Mutating an antibody Fv against a TusA-related sulfurtransferase

The target is a TusA-related sulfurtransferase from Micromonospora.

Target sequence: MQPVHAVVDAGGESWPRVRDVLERHCHRLPPGCVVELLTEDPVVPGEVGAWCAAGGAELLATDETGVPVVLRIRTGGSQHRQWNLED

Starting VH and VL, each numbered sequentially: VH: QVQLVQSGAEVKKPGASVKVSCKASGYTFTDYSMHWVRQAPGQGLEWMGYINAESGSTKYAQNFQDRVTMTRDTSISTAYMELSRLRSDDTAVYYCARSDFVSIRPFALDYWGQGTTVTVSS VL: DIVMSQSPSSLSASVGDRVTITCKSSQSLKRLSNPNYLYAWYQQKPGKSPKLLIYWASNRESGVPDRFSGSGSGTDFTLTISSLQPEDFATYYCQQRLSGMTFGQGTKLEIK

Folding the sequences together gives this model.
């Protein structure tokens, strides 16, 4: 199955709003989807890292060499075990 | 059927302001960003900025940063663009156009308003 | 800021011709796994609003004839019209999206 790729252009949105968008997309996308988050808010990259470490998704990469910062997050791969069981 | 309907043509003097409205229908207004793009006579498309309809957060093109204000009213699904301190070279057609901020759908300006002609002359 | 350099600025062609319009971005967007998501093409006829033709660099918008195709990667992107029809004489714009939007200068396609 080819992963679905999505880009989220969050601009300067605050972490609570970014988290809501990520949770909507990360939990409901097909297994192995990669989400690339673009953010201009300096707080969001650290918060995404913490959110991923807490088990929400897998943080694949962070590119802080420019603005926006680009974060790459895999959803659904190892975290979609429950989805398959509930079918 | 997605539709963006803009307010009517405006004639303004230099130094005045103009506020153009863009009323959306046929989709959930707060799911998208609204962009404003202008086109001077015989010229190309010039991006002015966007507003996130849900949050109200904005980003403006550098050339307009000190003169443009974008707002919206979610209760009537309407976006606004106000350009102040008008000059003759602000004479243009002003378009609203929507874009998704998540690329699961087309990540581009897929629906455009009909345009609002603003003429700035003494 | 990203600059989109579109060429040619104008082009004369006949019905039935194959034409290619190019855009170059001032920056490679290797920071994304697939920067093609950021690229689109628009058609504009005189007195009309622009119309989306191609999104994600190569995907046709609904209702766009299959004679329109887009391709490219990195910084170089093309729009091709394989067999021009009378309704294709218009101005074409490329566009890159990153944090905002940047349009190319446009290509006016005229009947020869």
């Amino acid at each position: 199955m080819q992963p679905v790729h999505a880009v989220v252009d969050a601009g300067g949105e605050s972490w609570p709003r970014v988290r809501d968008v990520l949770e909507r997309h990360c939990h409901r996308l097909p297994p192995g989807c990669v989400v690339e988050l673009l953010t201009e808010d300096p707080v969001v990259p650290g918060e995404v890292g913490a959110w991923c470490a807490a088990g929400g998704a897998e943080l694949l990469a962070t590119d802080e060499t420019g603005v926006p910062v680009v974060l790459r997050i895999r959803t659904g791969g190892s975290q979609h075990r429950q989805w398959n069981l509930e079918d | 059927q997605v539709q963006l309907v803009q307010s009517g043509a405006e004639v303004k003097k230099p130094g005045a302001s103009v506020k153009v409205s863009c009323k959306a229908s046929g989709y959930t207004f707060t799911d998208y960003s609204m962009h404003w793009v202008r086109q001077a006579p015989g010229q190309g498309l010039e991006w002015m900025g966007y507003i996130n309809a849900e949050s109200g957060s904005t980003k403006y093109a550098q050339n307009f940063q000190d003169r443009v204000t974008m707002t919206r009213d979610t209760s009537i699904s309407t976006a606004y663009m106000e350009l102040s301190r008008l000059r003759s070279d602000d004479t243009a057609v002003y378009y609203c156009a929507r874009s998704d901020f998540v690329s699961i759908r087309p990540f581009a300006l897929d629906y455009w308003g009909q345009g609002t002609t603003v003429t700035v002359s003494s | 800021d990203i600059v989109m350099s579109q060429s040619p600025s104008s082009l004369s062609a006949s019905v039935g011709d194959r034409v290619t319009i190019t855009c170059k971005s001032s920056q490679s967007l290797k920071r994304l796994s697939n920067p093609n998501y950021l690229y689109a093409w628009y058609q504009q006829k005189p007195g009309k609003s622009p119309k989306l033709l191609i999104y994600w660099a190569s995907n046709r918008e609904s209702g766009v004839p299959d004679r329109f195709s887009g391709s490219g990667s990195g910084t170089d992107f093309t729009l091709t019209i394989s067999s021009l029809q009378p309704e294709d004489f218009a101005t074409y714009y490329c566009q890159q999206r990153l944090s905002g939007m940047t349009f190319g200068q446009g290509t006016k396609l005229e009947i020869k």

All structures and binding effects described here are predicted by computation, not measured.

Trial 1. VH Ser33Tyr with VL Leu38Phe is predicted to be helpful, and this design becomes the parent. Neither original residue has a stable target contact. Tyr33 now rests against target Asp9 and hydrogen-bonds to its backbone, while VL Phe38 meets target Leu38. The larger rings plausibly fill empty space, although the pose also shifts and changes contacts elsewhere.

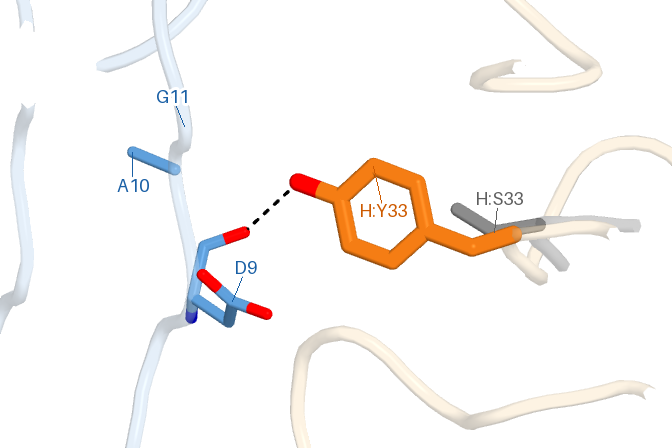
VH Ser33Tyr, with the old side chain gray, the new one orange, and target Asp9, Ala10 and Gly11 blue. These views use one predicted model apiece and draw its polar contacts as dashes; only those that persist from model to model count as bonds in the text.

Trial 2. Together, VH Phe101Met, VH Phe107Leu and VL Tyr37Lys are predicted to be helpful, and all are carried forward. Met101 keeps the backbone hydrogen bond to target Asp9 but loses packing against Asp9 and Val21. Leu107 retains target Asp9 while releasing Val7 and Leu38, and Lys37 retains target Val4 and Val7 but not Glu36. Although VH Ser55 gains contact with target Arg17, these changes do not readily explain the improvement.

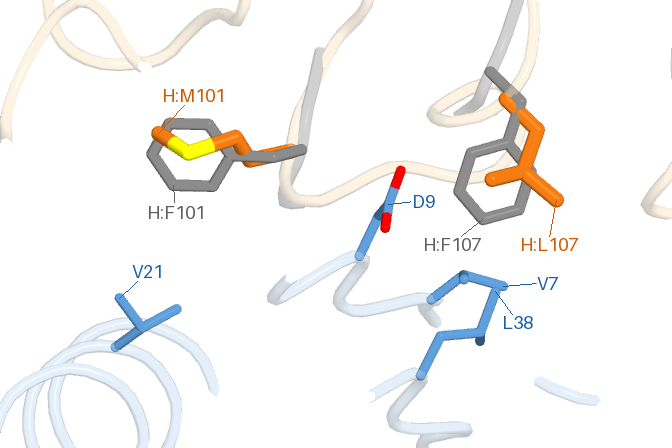
VH Phe101Met and Phe107Leu beside target Val7, Asp9, Val21 and Leu38.

Trial 3. VL Arg31Gln, Trp56Ser and Arg97Asn are predicted to be very harmful, so the parent stays. Gln31 loses the salt bridge and other contacts to target Asp63, and Asn97 loses the bridge to target Asp9. Ser56 gives up only a faint contact with target Val7. Removing the positive partners of these acidic residues is the likely cost.

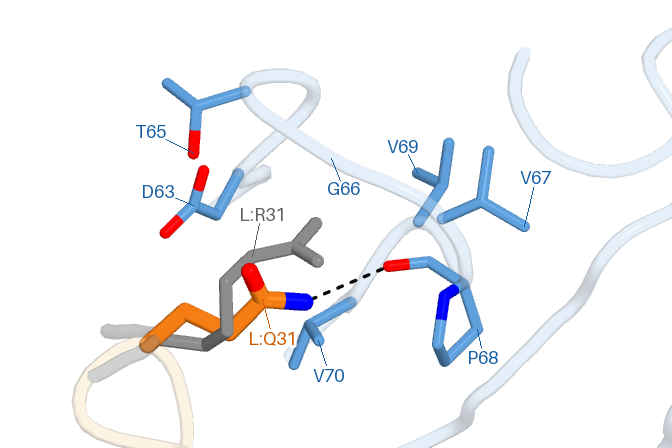
VL Arg31Gln near target Asp63, Pro68 and Val70.

Trial 4. Combining VH Met101Tyr, VH Val102Ala and VL Lys37Tyr is predicted to be harmless but no improvement, leaving the parent unchanged. Tyr101 preserves the backbone bond to target Asp9, and Tyr37 still lies against target Val4 and Val7. Ala102 exchanges packing with target Val8 and His25 for a backbone hydrogen bond to His25. Contacts made through the backbone may explain some of this tolerance.

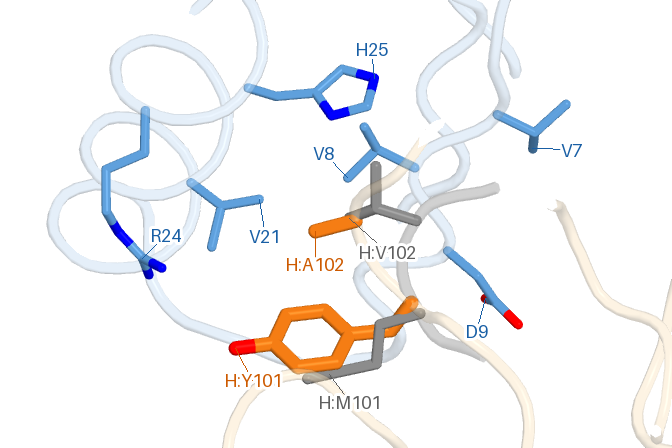
VH Met101Tyr and Val102Ala with target Val8, Asp9, Val21 and His25.

Trial 5. For VH Glu54Lys, VH Lys59Asn and VL Phe38Met, the predicted effect is strongly harmful. Lys54 forfeits the salt bridges to target Arg17 and Arg24 and puts a positive charge by that basic patch. Asn59 loses the bridge to target Glu40, and Met38 only grazes target Leu38. Poorer charge matching probably matters, but no mutation is tested alone.

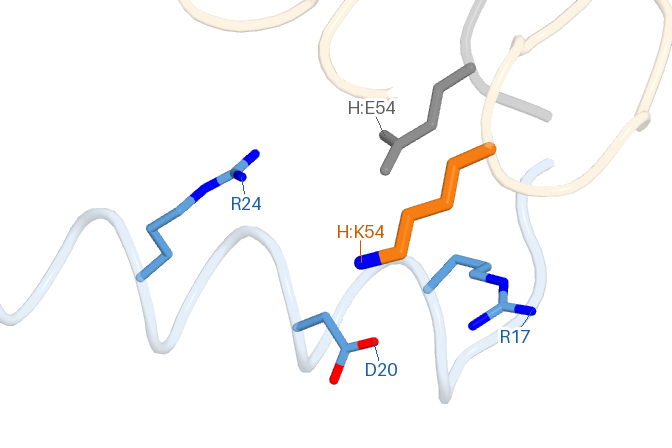
VH Glu54Lys with target Arg17, Asp20 and Arg24.

Trial 6. VH Val102Ala paired with VL Asn34Tyr is predicted to be harmless, about level with the parent, and is not kept. Here alanine reaches target Val8 and His25, as valine does. VL position 34 remains peripheral, brushing target Glu36 instead of Arg72.

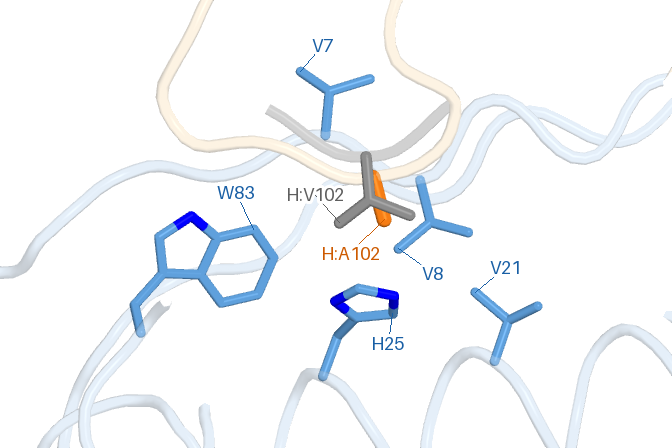
VH Val102Ala among target Val7, Val8, Val21 and His25.

Trial 7. VH Ser55Asp and Leu107Ile are predicted to be severely harmful. Ser55 hydrogen-bonds to target Glu13 and leans on Arg17, whereas Asp55 loses these contacts and brings a negative charge close to Glu13. Ile107 touches target Val7 instead of Asp9, and VH Glu54 loses its bridge to target Arg24. Replacing a hydrogen bond with repulsion is a plausible cause.

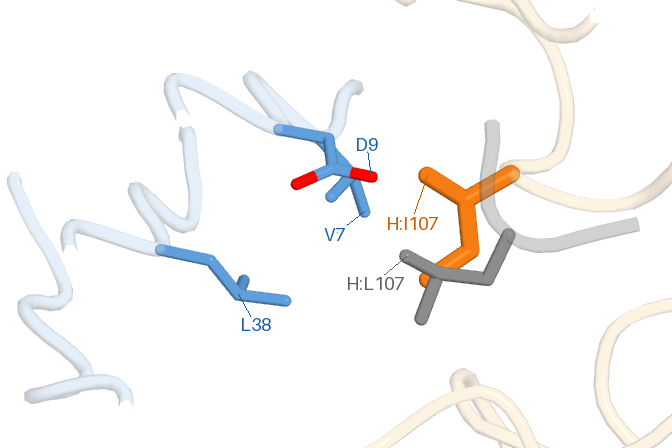
VH Leu107Ile beside target Val7, Asp9 and Leu38.

Trial 8. Introducing VH Ser55His, VL Arg31Trp and VL Leu32Glu is predicted to be very harmful. His55 hydrogen-bonds to target Arg17 instead of Glu13. Trp31 covers target Asp63, Val70 and Arg72 but lacks arginine's salt bridge and hydrogen bonds. Glu32 leaves the patch that leucine occupies on target Ala61, Asp63, Val70 and Arg72. Bulk at position 31 seems a poor substitute for polar bonding.

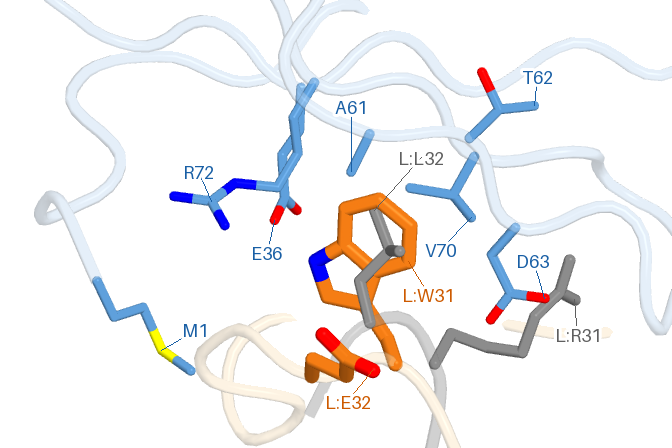
VL Arg31Trp and Leu32Glu near target Ala61, Asp63, Val70 and Arg72.

Trial 9. VH Ser55Asp, VH Met101Tyr and VL Arg31Ser are predicted to be highly harmful as a set. In the parent, these positions bond to target Glu13, Asp9 and Asp63, respectively. The mutant complex cannot be modelled reliably, so there are no new contacts to interpret.

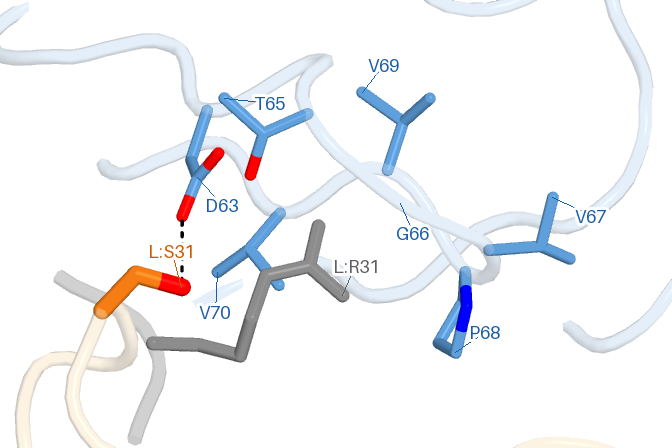
VL Arg31Ser with target Asp63 and Thr65 through Val70.

Trial 10. With VH Asn52Asp and VL Leu32Thr, the change is predicted to be harmless, and the parent is retained. Asp52 loses the hydrogen bond to target Glu13 and sits near its like charge, but a new salt bridge to target Arg17 may compensate. Asp55 in trial 7 has no such offset. Thr32 gives up leucine's packing and only skims target Glu36 and Leu38, suggesting that this packing is dispensable.

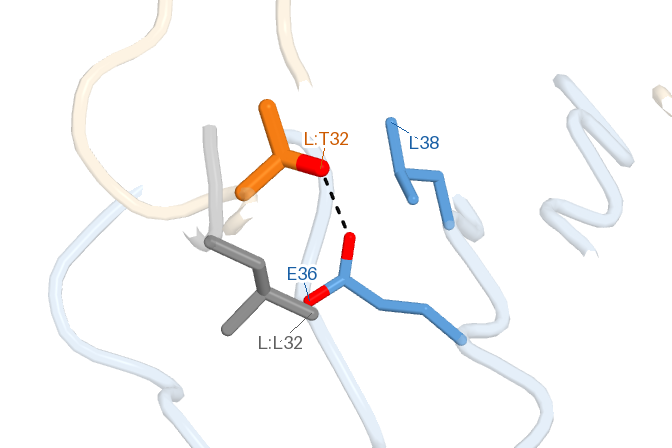
VL Leu32Thr near target Glu36 and Leu38, with the old binder overlaid on the new pose.

Trial 11. The combination of VH Asn52Ser, VL Arg31His and VL Arg97Pro is predicted to be strongly harmful. Ser52 preserves the hydrogen bond to target Glu13. His31, however, holds target Pro68 and Val70 without Asp63, and Pro97 abandons target Asp9. As in trial 3, the missing salt bridges are the likeliest explanation.

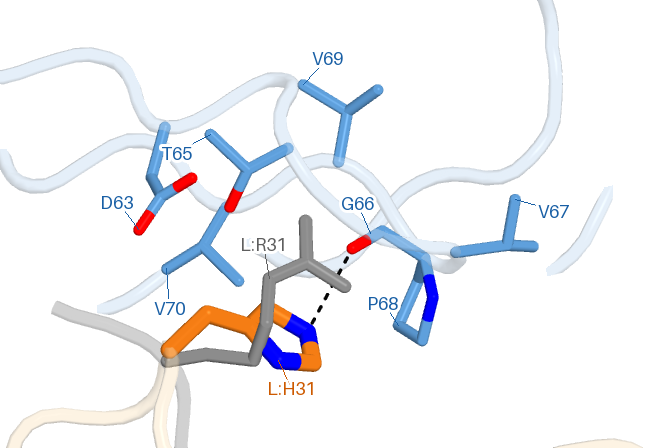
VL Arg31His alongside target Asp63, Pro68 and Val70.

Trial 12. VL Arg97Lys plus Leu98Lys is predicted to be harmful. Lys97 maintains the bridge to target Asp9, but Lys98 loses leucine's nonpolar contact with target Pro68 and scarcely reaches Val67. That makes position 98 the stronger suspect, although VH Ser57 also loses its hydrogen bond to target Glu13.

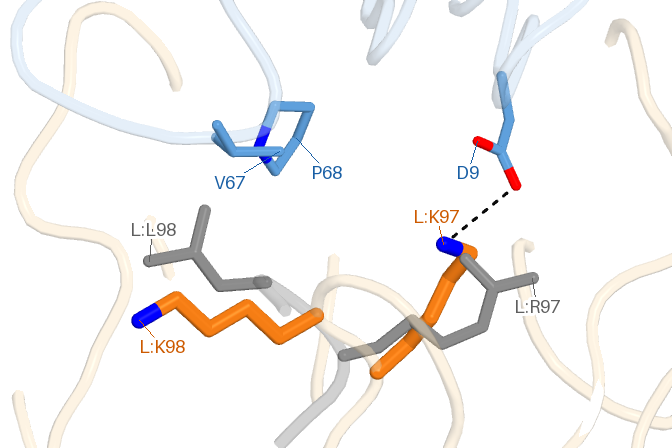
VL Arg97Lys and Leu98Lys with target Asp9, Val67 and Pro68.

Trial 13. Taken together, VH Val102Tyr, VL Arg31Val and VL Lys37Phe are predicted to be very harmful. Tyr102 adds contact with target Val21, and Phe37 trades target Val7 for Glu36. Val31 still touches target Asp63 and Val70, but its side chain cannot form salt bridges or hydrogen bonds, which again points to arginine's polar tip.

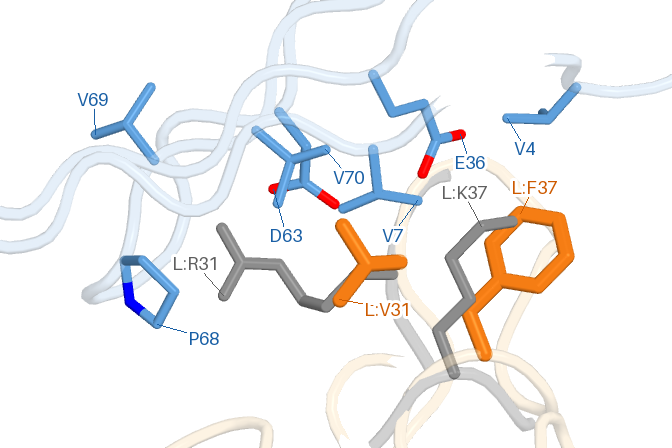
VL Arg31Val and Lys37Phe among target Val4, Val7, Glu36, Asp63 and Val70.

Trial 14. VL Leu32Gly, Arg97Lys and Gly100Ser are predicted to be helpful, and all enter the parent. Gly32 replaces leucine's packing with a backbone hydrogen bond to target Asp63. Lys97 keeps the bridge to target Asp9, while position 100 still has no stable target contact. VL Arg31 gains hydrogen bonds to target Thr65 and the Gly66 backbone, and VL Ser99 bonds to target Glu40. Glycine's flexibility may let CDR-L1 settle more favorably, though its contribution is not isolated.

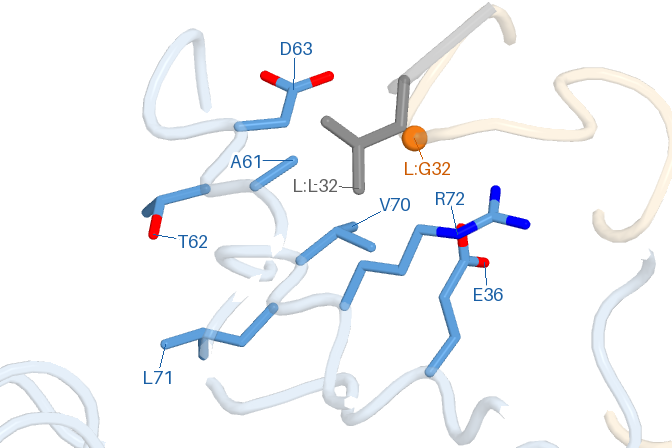
VL Leu32Gly near target Ala61, Asp63, Val70 and Arg72.

Trial 15. Adding VH Tyr50Phe, VH Met101Leu and VL Ser33Arg is predicted to be harmful, so none is kept. Phe50 loses a glancing contact with target Gly11, while Leu101 keeps the backbone bond to target Asp9 and adds contact with Val21. Arg33 still lies against target Met1 and Arg72 but lacks serine's hydrogen bonds to Glu36 and Arg72. VL Arg31 also loses its bond to target Thr65, so a disturbed CDR-L1 network is a reasonable explanation.

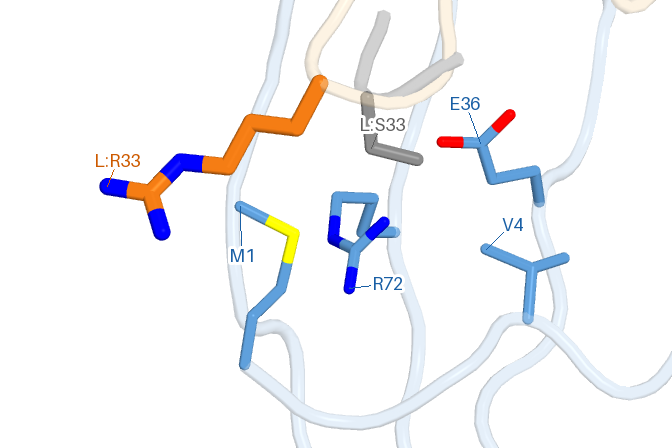
VL Ser33Arg beside target Met1, Val4, Glu36 and Arg72.

The best design comes from trial 14 and is predicted to be far better than the start. It carries VH Ser33Tyr, Phe101Met and Phe107Leu, with VL Leu32Gly, Tyr37Lys, Leu38Phe, Arg97Lys and Gly100Ser.

Final sequences: VH: QVQLVQSGAEVKKPGASVKVSCKASGYTFTDYYMHWVRQAPGQGLEWMGYINAESGSTKYAQNFQDRVTMTRDTSISTAYMELSRLRSDDTAVYYCARSDMVSIRPLALDYWGQGTTVTVSS VL: DIVMSQSPSSLSASVGDRVTITCKSSQSLKRGSNPNKFYAWYQQKPGKSPKLLIYWASNRESGVPDRFSGSGSGTDFTLTISSLQPEDFATYYCQQKLSSMTFGQGTKLEIK

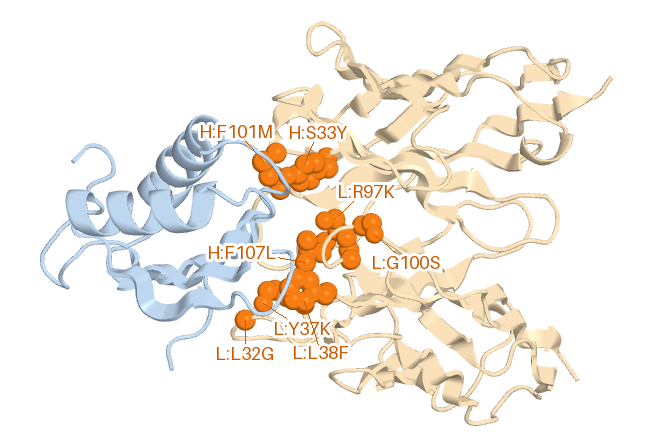
The whole final complex, with the target pale blue, the binder pale orange, and side chains that differ from the start as orange spheres.

Against this target, the predictions favor matched charges, though every lesson comes from mutations made in groups. The favored pairings are VL Arg31 with target Asp63, lysine or arginine at VL 97 with target Asp9, VH Lys59 with target Glu40, and VH Glu54 with target Arg24. Small hydrogen-bonding side chains suit VH 55, facing target Glu13, and VL 33, facing target Glu36 and Arg72.

Aromatic rings appear useful at VH 33 and VL 38, against target Asp9 and Leu38. CDR-H3 holds the target strand at Val7 and Asp9 through backbone bonds, and some side-chain variation is tolerated at VH 101 and 102. VL 32 can be as small as glycine. The predictions argue against replacing VL Arg31, removing the charge at VL 97, reversing it at VH 54, or placing an uncompensated acid beside target Glu13. They also disfavor long basic side chains at VL 33 and 98.